# Designing a minibinder against mRNA interferase

The target is an mRNA interferase from the Terrabacteria group.

Target sequence: MNENISRGQIYLADLEPTIGSEQGGARPVLILQNDIGNRHSPTTIIAAITSRIYTKHILPTHYMIPSSSGLTHDSIALLEQIRVIDKSRILKYLGTLTPNDMINIDQKIVISLGINNYYI

Starting binder sequence: SEREELKRQIQKVADEIKAILDRVKDEVKGNKDDMEMYESAKVAYRYLKLVVKSNDNIGALKVTLRIGKHRLEDLKKRFQ

Computed backbone of the complex, before any changes:
Amino acid sequence: MNENISRGQIYLADLEPTIGSEQGGARPVLILQNDIGNRHSPTTIIAAITSRIYTKHILPTHYMIPSSSGLTHDSIALLEQIRVIDKSRILKYLGTLTPNDMINIDQKIVISLGINNYYI
Amino acid sequence: SEREELKRQIQKVADEIKAILDRVKDEVKGNKDDMEMYESAKVAYRYLKLVVKSNDNIGALKVTLRIGKHRLEDLKKRFQ
Repeated sequence: MNENISRGQIYLADLEPTIGSEQGGARPVLILQNDIGNRHSPTTIIAAITSRIYTKHILPTHYMIPSSSGLTHDSIALLEQIRVIDKSRILKYLGTLTPNDMINIDQKIVISLGINNYYI
Repeated sequence: SEREELKRQIQKVADEIKAILDRVKDEVKGNKDDMEMYESAKVAYRYLKLVVKSNDNIGALKVTLRIGKHRLEDLKKRFQ
């Protein structure tokens, strides 16, 4: 499935093999890479998504995603689990977050990556 | 509106969590599991407050409310 991916889209992706506490298996991922990179690179940058919403400790880097976004279950985007993947791992389009959702996602990325580059 | 009602319910959950945290703050010191649950609940409290202030997505608010209520019930069971 070689789709034109865009930032803010959710895809099913094959994340195997993994090590340790990494999120593995075929699971939803949120596309974070800018769209110039998405057009021209063999890789993209994603955040893992989990449906284990009650057993996961809430972190400041989490964003809650309703199932109406194209997921089977209500889920959490894990902005502390950002990784690069080859586009060949992308299997199926699931849905797209709104621009307002992506504003919140951007705030979680800033926290997750320790970016202290804002001053008003 | 549905958005305003959801935010009100999330705020109420946050307030109930805060009340428990304030009541048990000194009691949890010296029990590792209680301290971990206490600290996790503080993060949950701050998260709920941020969502009320900054998120207008109704679907996200609904999921947040469900998670918040689940955390509150866990606290009630532990600390009554």

All structures and effects on binding described here are predicted by computation, and none is measured.

## 1. I67L

Does it matter if isoleucine in the binder's third helix becomes its isomer, leucine? I67L is predicted to weaken binding. I67 packs against the target's I53, I58, M64 and I76, whereas the leucine variant cannot be placed reliably on the target. Side-chain shape may matter on this hydrophobic patch, though there are no new contacts to confirm it. The starting design stays.

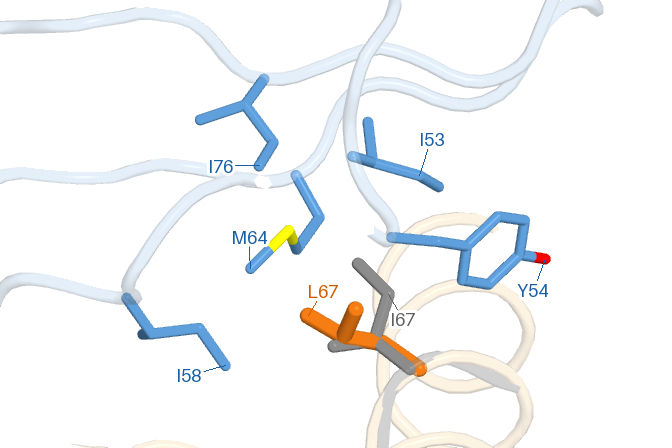
I67L near target I53, Y54, I58, M64 and I76, with the old side chain gray, the new one orange and target residues blue. In every panel, a dashed line is a polar contact in that particular model; some don't hold up in repeat predictions, and the text doesn't count them.

## 2. V43S

What happens when V43S puts a small, polar serine in the binder's second helix? The predicted effect is strongly positive. Valine rests against target L59, while serine packs against target I58 and hydrogen-bonds to its backbone.

Other contacts shift too: the binder's L50, N55 and D56 gain contacts with the target's P60, N104 and Y63, respectively, while binder S40 loses its bond to target H57 and binder I67 leaves I58. Removing valine's bulk may let the whole binder settle differently. This variant becomes the best design so far.

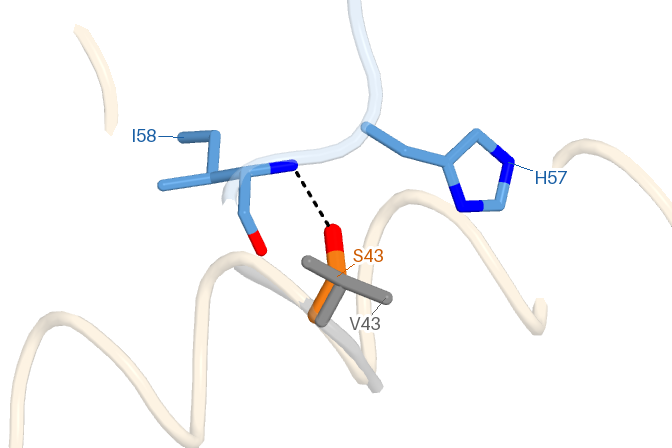
V43S near target H57 and I58, with the old binder laid onto the new pose.

## 3. A44V

One position along, what does the larger side chain of A44V do? It is predicted to boost binding. Alanine only grazes target I58, and valine packs against it, plausibly burying more hydrophobic surface. The binder's E36 and S40 also gain contacts with target K56, although binder S43 stops packing against I58 and binder R71 loses bonds to the target backbone at I53 and Y54. A44V is carried forward with V43S.

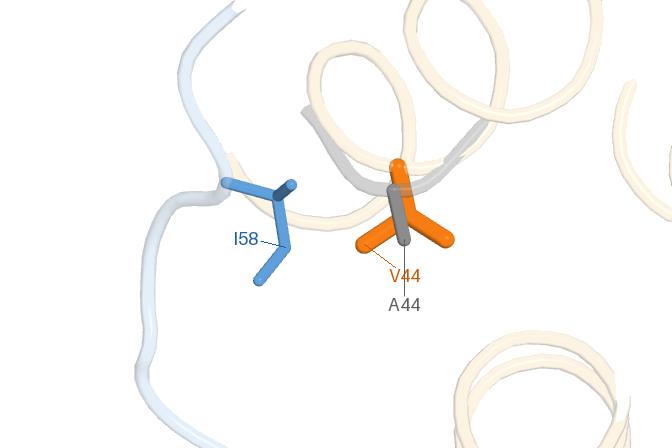
A44V beside target I58.

## 4. E36D

Does shortening an acidic side chain in the second helix, with E36D, make a difference? Predicted binding is essentially unchanged. Glutamate packs against target K56, forms a salt bridge with it and hydrogen-bonds to target H57. Aspartate holds no lasting contact, which suggests that these interactions add little overall. E36 stays.

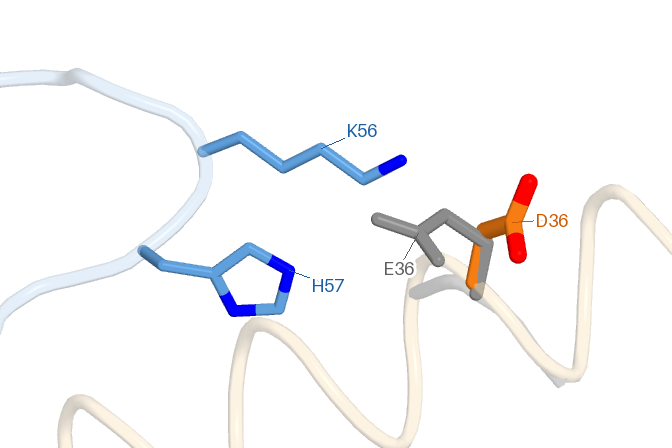
E36D near target K56 and H57.

## 5. R71D

What if R71D reverses a charge in the third helix? The replacement is computed to be unfavorable. Arginine hydrogen-bonds to the target backbone at T55 and K56, while aspartate makes no stable contact, probably because it is short and cannot donate such bonds. New contacts from the binder's N57 and R66 do not appear to compensate, and R71 is kept.

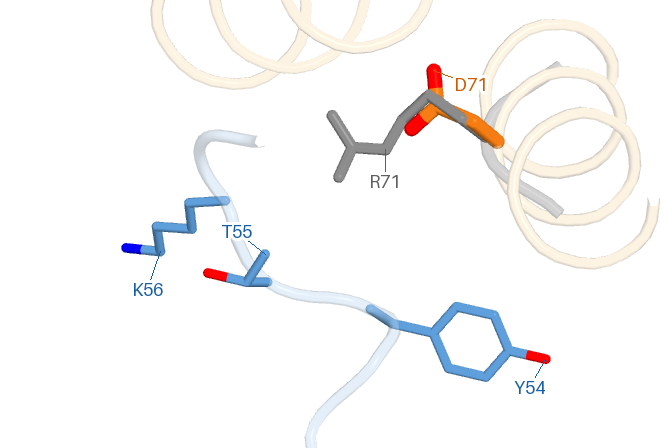
R71D near target Y54, T55 and K56.

## 6. I67M

How does flexible methionine fare in the third helix? The predicted effect of I67M is neutral. Methionine keeps isoleucine's packing against target I53 and Y54 but not M64. Elsewhere, contacts with target K56 give way to new ones with target H57, Y63 and I53. Methionine may adapt where leucine could not, although leucine was tried in the starting design. I67 remains.

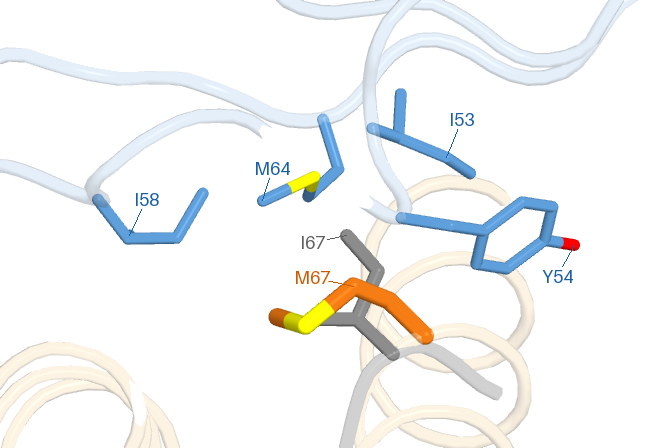
I67M among target I53, Y54, I58 and M64.

## 7. N55E

What does N55E do in the loop between the binder's second and third helices? It is predicted to diminish binding sharply. The backbone of N55 hydrogen-bonds to target N104, whereas glutamate packs against target Y63 instead. Binder N57 also loses contact with target T98 and N100, and binder A60 with Y63. The longer, charged side chain may disturb the loop's shape, and it is not adopted.

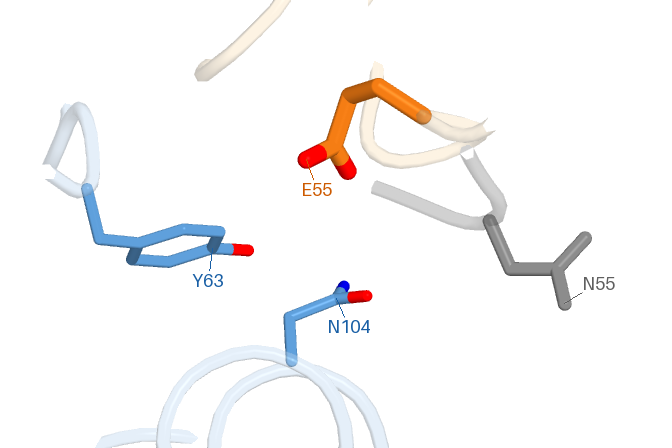
N55E near target Y63 and N104.

## 8. E39Y

Does an aromatic ring in the second helix, from E39Y, change anything? Computed binding stays about level. Tyrosine, like glutamate, only brushes target H57, so the ring seems to find little to pack against. A hydrogen bond appears between binder N57 and target N100, but the best design so far stands.

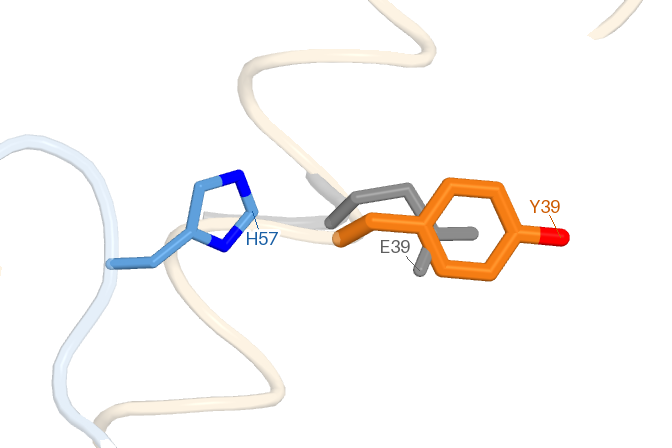
E39Y beside target H57.

## 9. V63W

What follows when V63W puts tryptophan in the third helix? The predicted effect is strongly negative. Valine sits against the target's M64, P66 and D74, and the tryptophan variant has no dependable bound arrangement. A likely reason is that a site fitting valine lacks room for a double ring. V63 is retained.

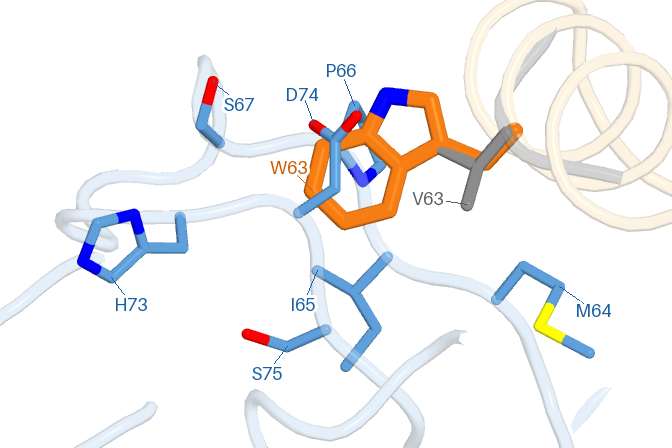
V63W laid onto the earlier design's pose, near target residues including M64, P66 and D74.

## 10. R66W

And tryptophan one turn further along, as R66W? This is predicted to weaken binding greatly. Arginine forms a salt bridge with target D74, which uncharged tryptophan cannot do. The variant's position on the target is uncertain, so the lost charge cannot be separated from the bulky ring as a cause. R66 stays.

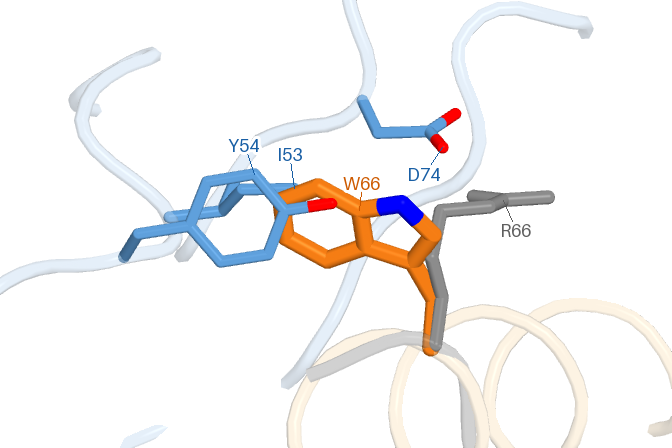
R66W laid onto the earlier design's pose, near target I53, Y54 and D74.

## 11. Y47H

How does a smaller ring compare with tyrosine in the second helix? Y47H is predicted to diminish binding. Tyrosine packs against target I58, H62 and M64 and hydrogen-bonds to the H62 backbone. Histidine keeps I58 and M64 but loses H62, perhaps for lack of reach. Among other shifts, the binder's E36 and S40 lose contacts with target K56. Tyrosine is kept.

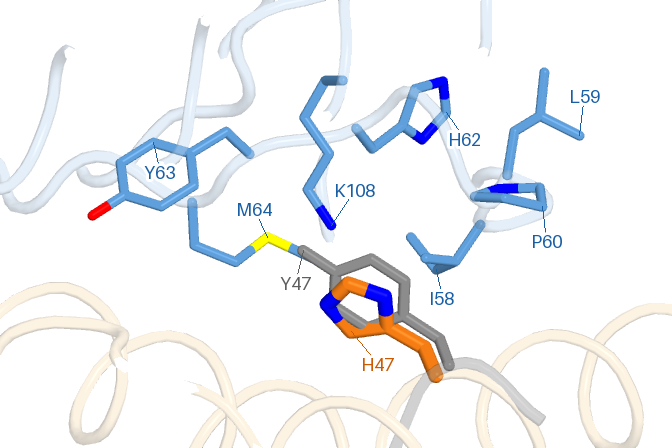
Y47H near target residues including I58, H62 and M64.

## 12. Y47Q

What about flexible, polar glutamine at the same position? Y47Q is computed to be unfavorable. Glutamine preserves both the bond to the target's H62 backbone and the packing against I58 and M64. It no longer packs against H62, however, and binder E36 loses its salt bridge to target K56. The hydrogen bond alone seems insufficient, and Y47 remains.

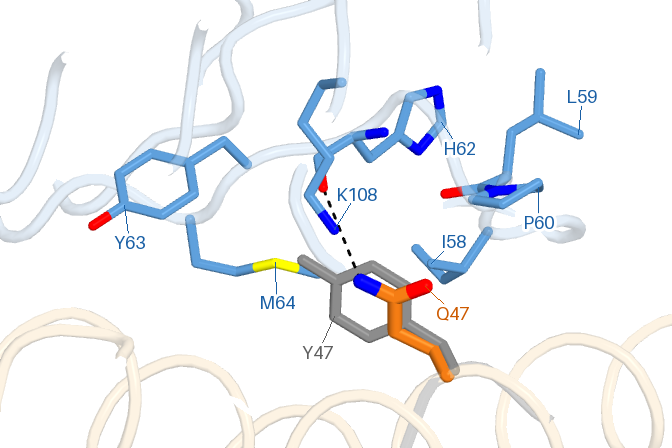
Y47Q with surrounding target residues, among them I58, H62 and M64.

## 13. E39T

Back at position 39 in the second helix, what does the short, branched side chain of E39T bring? Its predicted effect is negligible. Threonine packs against target H57, which glutamate hardly reaches. An added contact evidently need not improve predicted binding, and E39 stays.

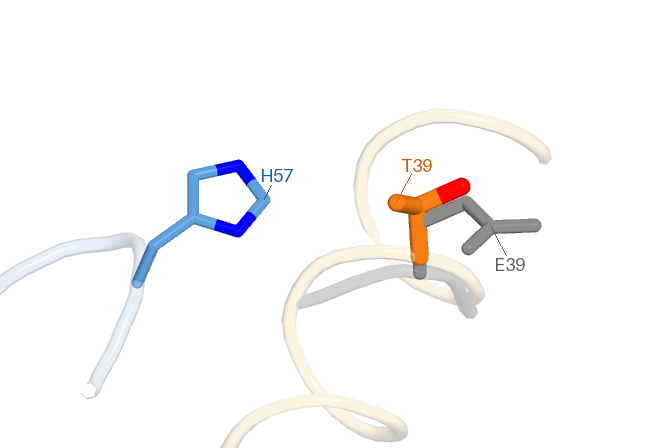
E39T beside target H57.

## 14. Y47L

How does a purely hydrophobic side chain serve in place of the second helix's Y47? Y47L is predicted to weaken binding severely. Leucine still packs against target I58 and M64 but loses all contact with H62. The binder's V44, N55 and A60 also lose contacts with the target's I58, N104 and Y63, respectively. Despite gains at binder S43 and N57, this wider disruption may explain why leucine fares worse than histidine. Y47 is retained.

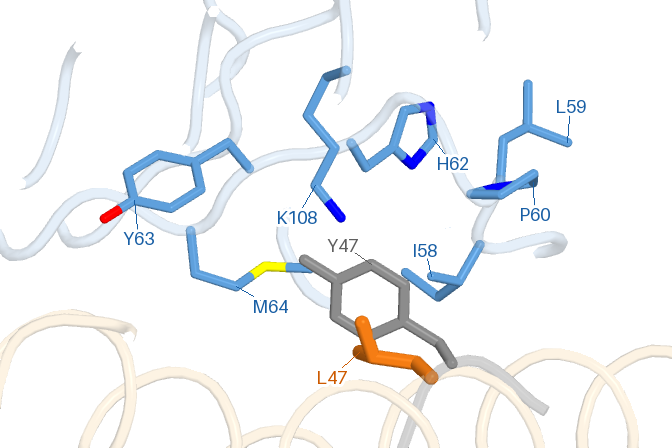
Y47L near target residues including I58, H62 and M64.

## 15. S43G

What if S43G removes a second-helix side chain altogether? Predicted binding is about the same. Glycine scarcely meets target I58, and serine's hydrogen bond to that backbone disappears, as do some contacts with target K56. This suggests that the gain from V43S owes more to removing valine than to adding a hydroxyl. S43 stays in the best design so far.

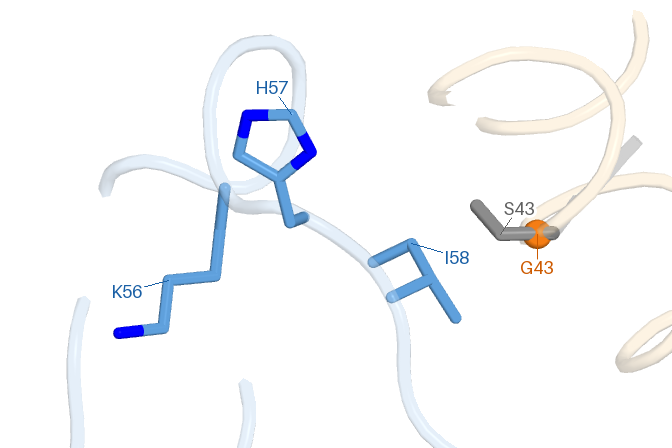
S43G near target K56, H57 and I58.

## 16. A60K

How does the third helix respond to the long, charged side chain of A60K? The replacement is computed to be highly unfavorable. Alanine lies against target Y63 and M64, and with lysine no trustworthy placement of the binder emerges. Lysine probably crowds this close approach or buries a charge there. A60 is kept.

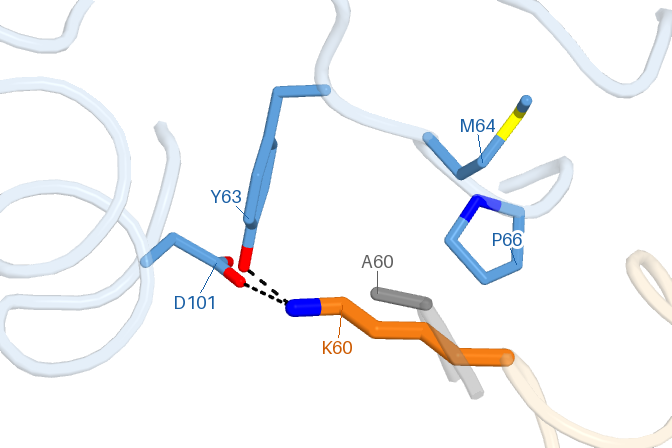
A60K laid onto the earlier design's pose, near target Y63, M64, P66 and D101.

## 17. S40E

What comes of adding a negative charge to the second helix with S40E? There is little predicted change in binding. Serine packs against target K56 and hydrogen-bonds to its backbone, while glutamate drops that bond and packs against both K56 and H57. Binder R66 gains a bond to target Y54, and binder E36 stops packing against K56. These exchanges may roughly cancel, and S40 remains.

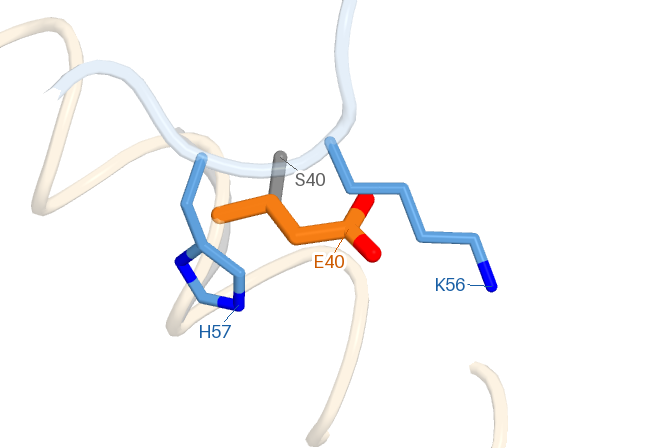
S40E near target K56 and H57.

## What this target wants from a binder

The best design overall carries V43S and A44V and is predicted to bind far more strongly than the starting design.

Final binder sequence: SEREELKRQIQKVADEIKAILDRVKDEVKGNKDDMEMYESAKSVYRYLKLVVKSNDNIGALKVTLRIGKHRLEDLKKRFQ

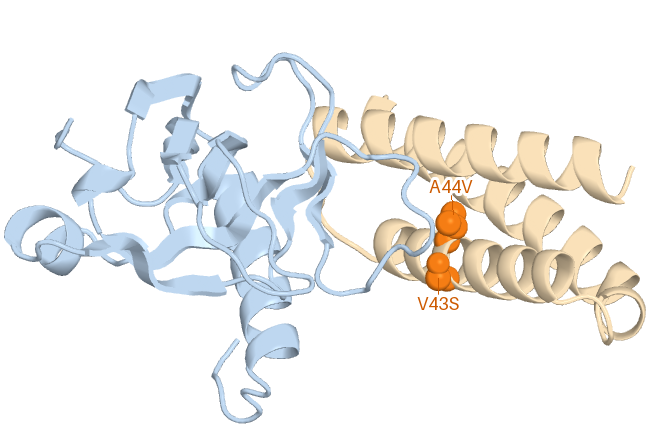
The whole final complex, with the target pale blue, the binder pale orange and the side chains changed by V43S and A44V as orange spheres.

In the binder's second helix, the predictions favor a small residue at 43, either serine or glycine, and valine at 44 against target I58. At 47 they favor tyrosine, which combines packing against target I58, H62 and M64 with a backbone hydrogen bond. Positions 36, 39 and 40 tolerate the replacements tried.

In the third helix, they favor compact, nonpolar side chains at 60 and 63, around target M64, and isoleucine or methionine at 67, against target I53 and Y54. Arginine is preferred at 66, opposite target D74, and at 71, where it reaches the target backbone. In the connecting loop, asparagine at 55 is favored over glutamate.

The predictions argue against valine at 43, large side chains at 60 or 63, leucine at 67, tryptophan at 66, aspartate at 71, and histidine, glutamine or especially leucine at 47.